# Side-chain changes in a minibinder against a DUF861 domain-containing protein

The target is a DUF861 domain-containing protein from Actinomycetes bacterium.

Target sequence: MSGTTIPHLNVHDTEWAPMELGHESILYRSADRLRIAGTFKESGTLRLLMPFDEFVYVIAGTVTMTNHDVDQTFTAGPGEAFWVMQGSDVTWTMSDDFHDITVLISDTPMSG

Starting binder sequence: MTIEYFVFFKNEDEANLLILYRSDDGEPKERTGESLLLKRDADDVWTVVKAANPDNEDFKEGKRYRLTRNAGADKSSYKGFAPSVTLEPLD

Predicted complex (target, then binder):
């Protein structure tokens, strides 16, 4: 067998696994562990020194992003997208119903 | 006080820690959501080089810790962060 299937899911009808701070449904992990794509449900406030890039598209709820490096703050809701760059000092403030689809890209293999 | 950490090792000498929970003896866990950037000095001795919460005296820049990896602990993860580590203050 020499082909690779195309991973796919429906963010509104997928199986959820528990994750710290919420739930996840992983679409794809690259073999070198440098790329992860998935859909996530999480909430609360988290200040993170980003160790990798993260692309976000919001499915439901809201997240308020504070980029402390340049005092940028914005709120994203359904249909909005953003990219958080590795090295950023950011606070994620998520509503209780926050749900997104993301891609994580790292220079170093990720464990998750 | 008990603090639970998740870690992302950029390489053998640099790591991001995510501090998720804090609890006093006999009290419920309280979510903190703070993070640190650590650099290894030698062996298992690490120094805080940046702290997202500058008001936390335990994790101010320059503080040193012995870092022990909790291999085989709970396998809960968080978006590419590894299982938790233990920090033991040296200062």
């Amino acid at each position: 067998m020499s082909g690779t299937t195309i991973p796919h899911l429906n963010v509104h009808d997928t199986e959820w696994a528990p994750m710290e701070l919420g739930h996840e449904s992983i679409l794809y992990r690259s073999a070198d562990r440098l790329r992860i794509a998935g859909t996530f449900k999480e909430s609360g406030t988290l200040r993170l020194l980003m160790p990798f890039d993260e692309f976000v598209y919001v499915i439901a709820g809201t997240v308020t992003m504070t980029n402390h490096d340049v005092d940028q703050t914005f709120t994203a809701g359904p249909g909005e997208a953003f990219w958080v760059m590795q090295g950023s000092d950011v606070t994620w403030t998520m509503s209780d119903d926050f749900h997104d689809i993301t891609v994580l890209i790292s220079d170093t293999p990720m464990s998750g | 006080m008990t603090i639970e950490y998740f870690v992302f090792f950029k390489n053998e000498d640099e790591a991001n820690l995510l501090i998720l929970y804090r609890s006093d003896d006999g009290e419920p866990k309280e979510r903190t959501g703070e993070s640190l950037l650590l650099k290894r000095d030698a062996d298992d001795v690490w120094t805080v080089v940046k702290a997202a919460n500058p008001d936390n005296e335990d994790f101010k820049e320059g503080k040193r810790y012995r870092l022990t990896r909790n291999a085989g602990a709970d396998k809960s993860s968080y978006k590419g962060f590894a299982p938790s580590v233990t920090l033991e203050p040296l200062d």

All structures described here are computed, and each effect on binding is estimated from those models rather than measured.

## 1. Phe6 to Tyr and Ser35 to Lys

Changing binder Phe6 to Tyr and Ser35 to Lys gives a far poorer predicted binder than the starting design, which remains the reference. In the reference, binder Phe6 on strand 1 rests against target Glu20. Binder Ser35 on strand 3 hydrogen-bonds to the target backbone at Arg47 and Leu49. The mutant cannot be placed reliably on the target. Replacing a small hydroxyl with a long, charged side chain may disturb this close approach, but the two changes are not separated.

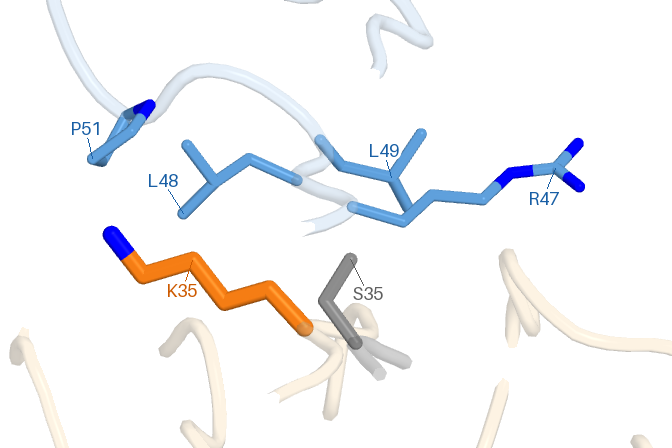
Binder Ser35 (gray) to Lys (orange), with target Arg47, Leu48, Leu49 and Pro51 in blue. Here and below, any dashes link polar atoms that lie close in one sampled model; the text goes by what most predictions agree on, which may be fewer bonds.

## 2. Lys79 to Phe

With binder Lys79 changed to Phe, predicted affinity is lower, and Lys is retained. This loop lysine lies against target Phe40 and forms salt bridges with target Glu42 and Glu54, whereas Phe only grazes target Arg29 and Ile36. Neighboring binder Tyr78 also loses its hydrogen bond to target Glu42. This acidic patch appears to prefer a positive charge to a neutral ring.

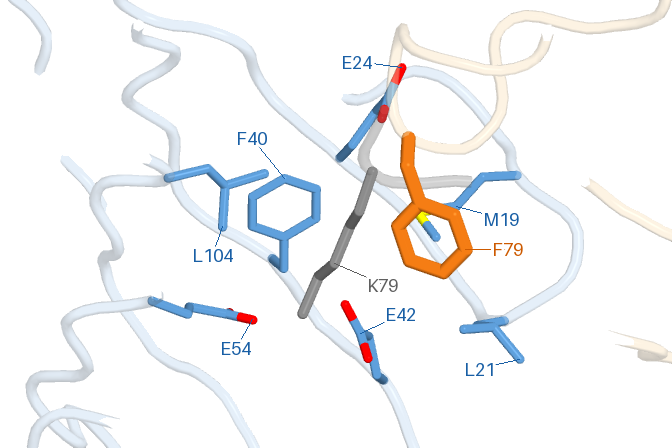
Binder Lys79 to Phe, shown with target residues including Phe40, Glu42 and Glu54.

## 3. Glu4 to Phe

The change of binder Glu4 to Phe is predicted to be beneficial, and the mutant becomes the reference. The glutamate on strand 1 has no persistent target contact, while the new ring lies against target Glu20. It may help by covering that side chain's methylene groups and removing a nearby negative charge. Elsewhere, binder Gly33 gains a backbone hydrogen bond with target Thr45, although binder Leu18, Tyr21 and Arg31 lose contacts.

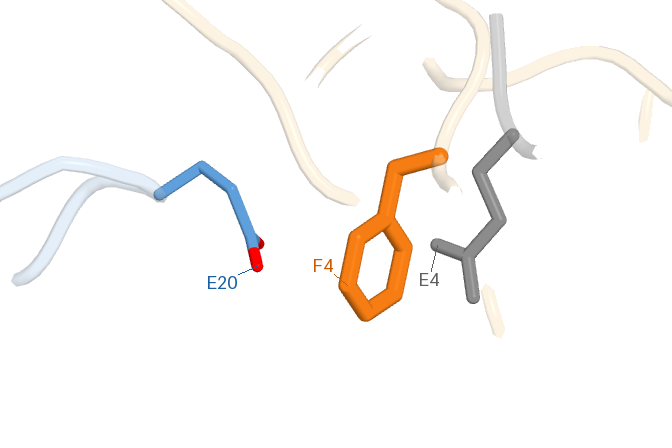
Binder Glu4 to Phe, shown with target Glu20.

## 4. Glu34 to Arg

Changing binder Glu34 to Arg weakens the modelled interaction, so the reference stands. Both residues make only marginal contact with target Arg47 from strand 3. Repulsion between the arginines is plausible, but the contacts themselves do not explain the decline.

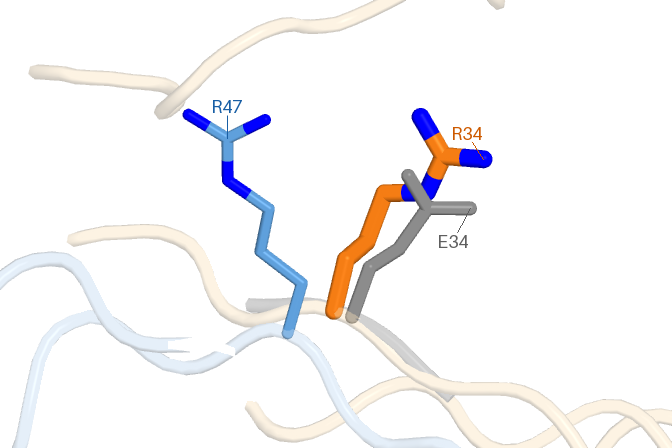
Binder Glu34 to Arg, shown with target Arg47.

## 5. Lys10 to Pro and Tyr78 to Phe

Together, binder Lys10 to Pro and Tyr78 to Phe are computed to be highly unfavorable, and the pair is discarded. In the reference, binder Lys10 on strand 1 brushes target Thr108, while the binder loop residue Tyr78 contacts target Met19 and hydrogen-bonds to target Glu42. No dependable binding arrangement emerges for the mutant. Proline restricts the backbone and lacks an amide hydrogen, and Phe lacks the tyrosine hydroxyl, but this mutant alone cannot show which difference matters.

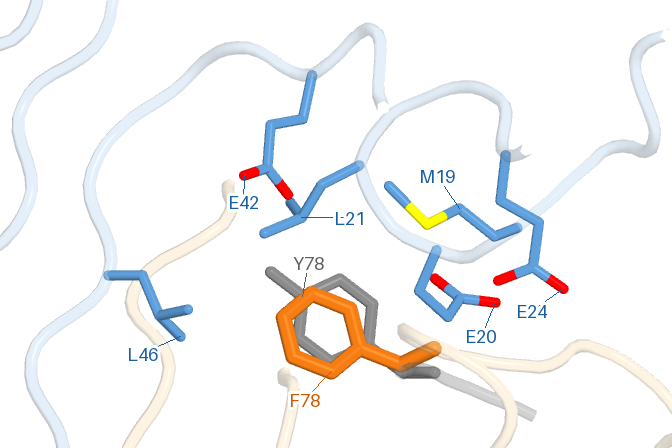
Binder Tyr78 to Phe, shown with target residues including Met19, Leu21 and Glu42.

## 6. Lys79 to Arg

Binder Lys79 to Arg is predicted to be neutral and is not adopted. Arginine preserves the contact with target Phe40 and the salt bridges with target Glu42 and Glu54, and it also reaches target Met19. Set beside the Phe mutant, this suggests that a long, positively charged side chain matters more than the exact shape of its tip.

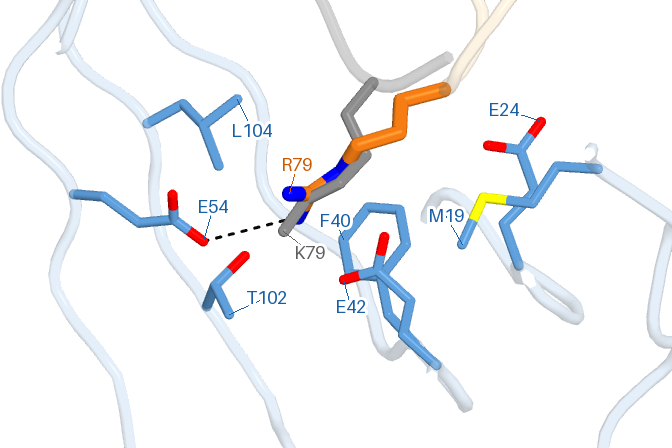
Binder Lys79 to Arg, with target Met19, Phe40, Glu42 and Glu54 among the residues drawn.

## 7. Gly33 to Leu and Phe81 to Arg

When binder Gly33 is changed to Leu and Phe81 to Arg, predicted affinity is much lower, and neither change is kept. Binder Gly33 on strand 3 pairs with the target backbone at Thr45 and Arg47. Leu contacts target Leu48 but keeps only the bond to target Arg47. The binder loop residue Phe81 lies against target Phe52, whereas Arg leaves that ring and rests on target Ser111 and Gly112.

Binder Ser35 also loses its backbone bond with target Arg47. Disrupted strand pairing and the lost aromatic contact could both contribute, so neither change can be singled out.

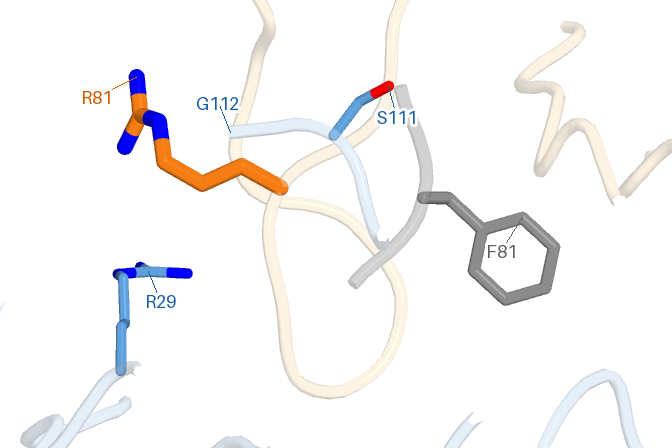
Binder Phe81 to Arg with target Arg29, Ser111 and Gly112, the earlier binder superimposed on the new pose.

## 8. Arg31 to Tyr

Changing binder Arg31 to Tyr gives a better predicted binder, which becomes the reference. The arginine on strand 3 only skims target Thr45. Tyrosine lies across target Glu20 and Leu21, hydrogen-bonds to both the side chain and backbone of that glutamate, and pairs its own backbone with target Thr45. A ring tipped with a hydroxyl seems well suited to this mixed polar and nonpolar surface. Binder Lys10 also gains a salt bridge with target Asp107.

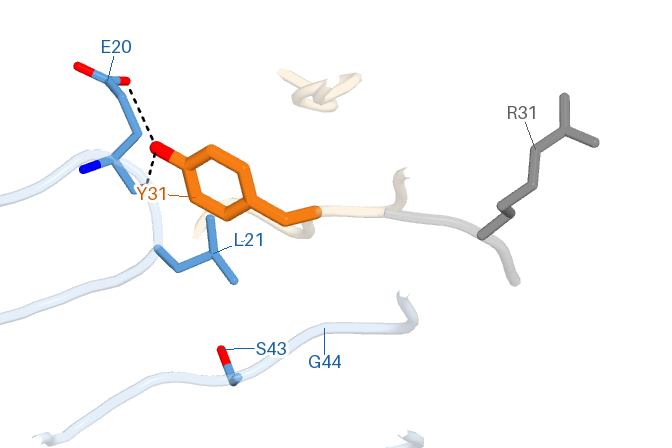
Binder Arg31 to Tyr with target Glu20, Leu21, Ser43 and Gly44, the earlier binder superimposed on the new pose.

## 9. Phe8 to Leu

Binder Phe8 to Leu is predicted to be strongly deleterious, and Phe stays. Both side chains reach target Pro51 and Phe52 from strand 1, and Leu also meets target Met110, so the local contacts do not account for the size of the effect. The losses are at target Glu20, which gives up its contact with binder Phe4, its salt bridge with binder Arg22 and its backbone's hydrogen bond with binder Tyr31. The larger, flat ring may help seat the whole binder.

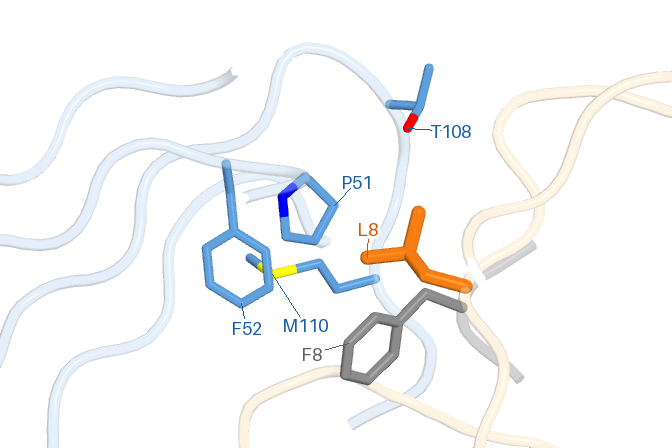
Binder Phe8 to Leu, shown with target Pro51, Phe52, Thr108 and Met110.

## 10. Lys79 to Trp

On changing binder Lys79 to Trp, the modelled interaction gets weaker, and the reference is unchanged. Lysine here contacts target Met19 and Phe40 and forms a salt bridge with target Glu42. Tryptophan lies against target Phe40 and Phe52 but offers that glutamate only a hydrogen bond. The salt bridge between binder Arg22 and target Glu20 also disappears. As with Phe, an aromatic ring apparently cannot replace the charge.

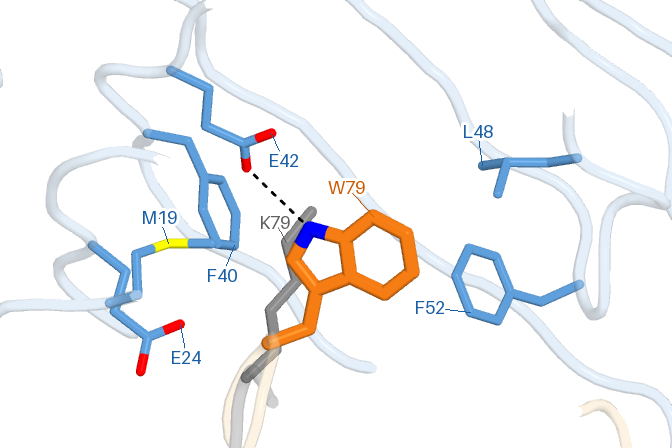
Binder Lys79 to Trp, shown with target residues including Phe40, Glu42 and Phe52.

## 11. Thr32 to Val

Binder Thr32 to Val is computed to be unfavorable and is not carried forward. The threonine on strand 3 lightly touches target Thr45 and Leu46, while valine has no consistent partner. Contacts shift elsewhere: binder Tyr21 gains a hydrogen bond to target Glu20, for example, but binder Phe4 leaves that residue and binder Lys10 loses target Asp107. With so little direct contact, the cause is uncertain.

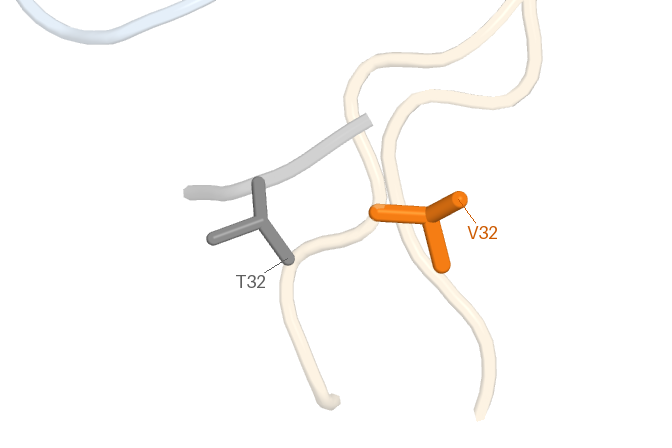
Binder Thr32 to Val, with the earlier binder superimposed on the new pose and no target residue near enough to draw.

## 12. Ala52 to Tyr

Changing binder Ala52 to Tyr lowers predicted affinity, so Ala is retained. This loop alanine fits against target Arg47 and Leu49, and its backbone hydrogen-bonds to the arginine. Tyrosine contacts target Leu49 and Asp89 but no longer engages target Arg47. Binder Lys50 also loses target Leu49, and binder Lys10 loses target Asp107. A small side chain probably lets the loop backbone approach closely.

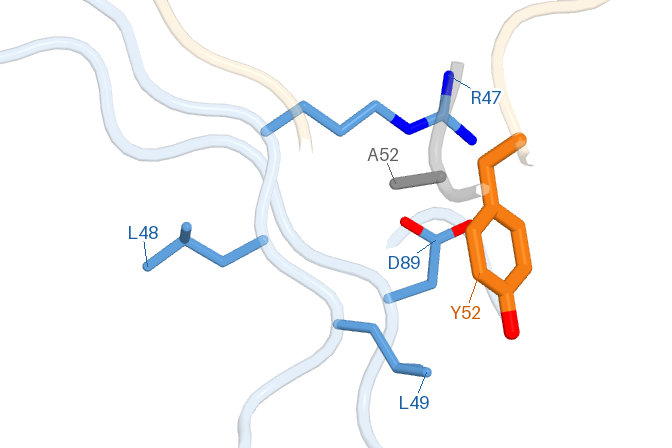
Binder Ala52 to Tyr, shown with target Arg47, Leu48, Leu49 and Asp89.

## 13. Pro28 to Glu and Pro83 to Leu

With binder Pro28 changed to Glu and Pro83 to Leu, the modelled interaction gets stronger, and both changes enter the reference. The binder loop residue Pro28 grazes target Asp96, whereas Glu has no stable contact. On binder strand 6, Pro83 has no steady partner and Leu just reaches target Ser111. These small differences do not explain the gain, which cannot be assigned to either change alone.

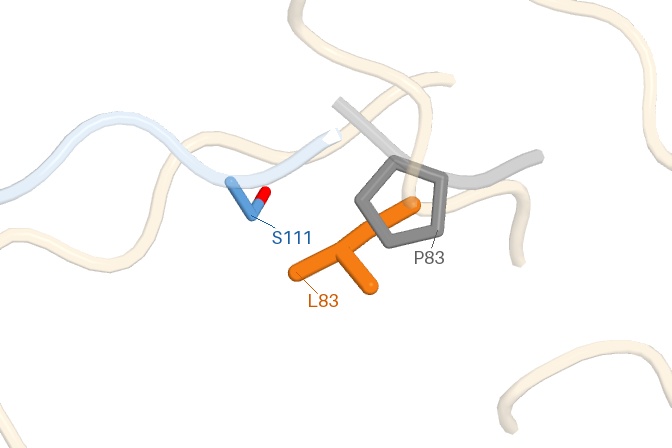
Binder Pro83 to Leu, shown with target Ser111.

## 14. Thr32 to Val in the updated reference

Binder Thr32 to Val, made in the updated reference, leaves predicted affinity about the same, and Thr is kept. Both side chains now make glancing contact with target Thr45 and Leu46. The earlier penalty may therefore reflect the surrounding sequence or variation between models more than a need for the hydroxyl.

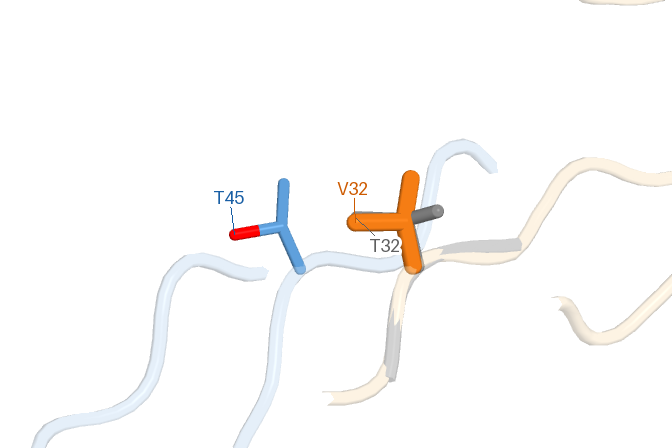
Binder Thr32 to Val, shown with target Thr45.

## 15. Ser35 to Val

Changing binder Ser35 to Val produces a much poorer predicted binder, and the mutant is dropped. The serine pairs its backbone with target Arg47, touches target Leu48 and hydrogen-bonds through its hydroxyl to the backbone of target Leu49. With valine, the model finds no trustworthy placement. A branched side chain without a hydroxyl probably fits badly between the paired strands, a reading consistent with mutant 1, which also lacks this serine.

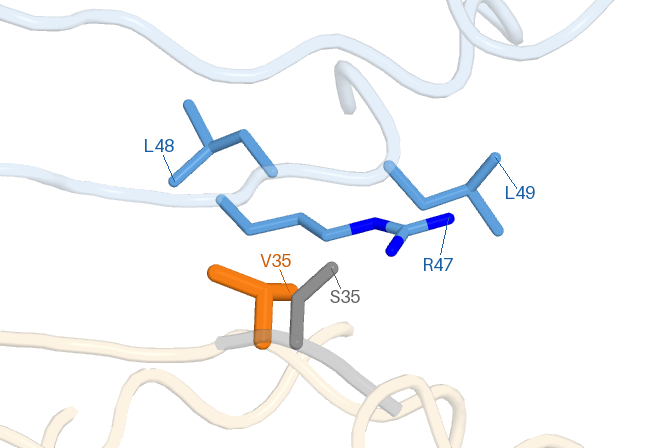
Binder Ser35 to Val, shown with target Arg47, Leu48 and Leu49.

## 16. Tyr78 to Phe

Binder Tyr78 to Phe, made on its own, is computed to be favorable and is carried forward. Tyrosine contacts target Met19 and Leu21 and hydrogen-bonds to target Glu42, while Phe keeps only the leucine contact. Meanwhile, the backbones of binder Phe9 and Lys10 gain hydrogen bonds to target Ser111 and Thr108, respectively, and binder Lys79 picks up target Met19.

The hydroxyl thus seems dispensable, and removing it may let the binder settle differently. This points to Lys10 to Pro as the likelier problem in mutant 5, although the references differ.

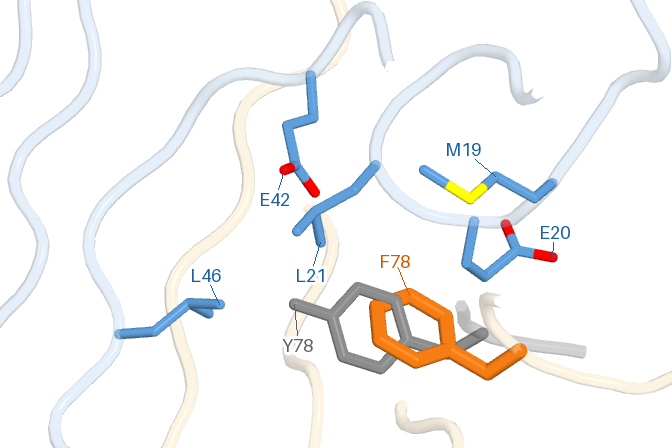
Binder Tyr78 to Phe, shown with target Met19, Glu20, Leu21, Glu42 and Leu46.

## The final design and what the predictions favor

Mutant 16 is the best design overall and a far better predicted binder than the start. It carries Glu4 to Phe, Pro28 to Glu, Arg31 to Tyr, Tyr78 to Phe and Pro83 to Leu, and its interface is modelled with confidence.

Final binder sequence: MTIFYFVFFKNEDEANLLILYRSDDGEEKEYTGESLLLKRDADDVWTVVKAANPDNEDFKEGKRYRLTRNAGADKSSFKGFALSVTLEPLD

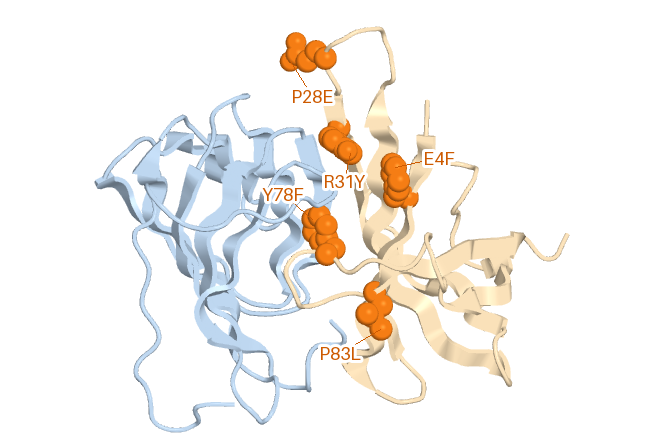
The final complex, with the target in pale blue, the binder in pale orange and side chains that differ from the start as orange spheres.

The predictions favor a binder whose strand 3 pairs with the target backbone from Thr45 to Leu49. Small binder residues suit this region: Ser35, the loop residue Ala52 and possibly Gly33, which is changed only in combination.

Aromatic side chains are favored around this pairing. Binder Phe4, Phe6, Tyr31 and Phe78 cover the target patch formed by Glu20 and Leu21, with the tyrosine adding a hydrogen bond. Binder Phe8 and Phe81 meet the hydrophobic target surface around Pro51, Phe52 and Met110. Binder position 79 is best served by Lys or Arg facing target Glu42, while binder Lys10 and Arg22 pair with target Asp107 and Glu20, respectively. Binder Glu28 and Leu83 are supported only as a pair, and the glutamate ends up near the like charge of target Asp96.

On the binder, the predictions argue against replacing the charge at position 79 with a ring, reducing Phe8 to Leu, enlarging Ser35 or Ala52, placing Arg at position 34 and, more tentatively, introducing Pro at position 10.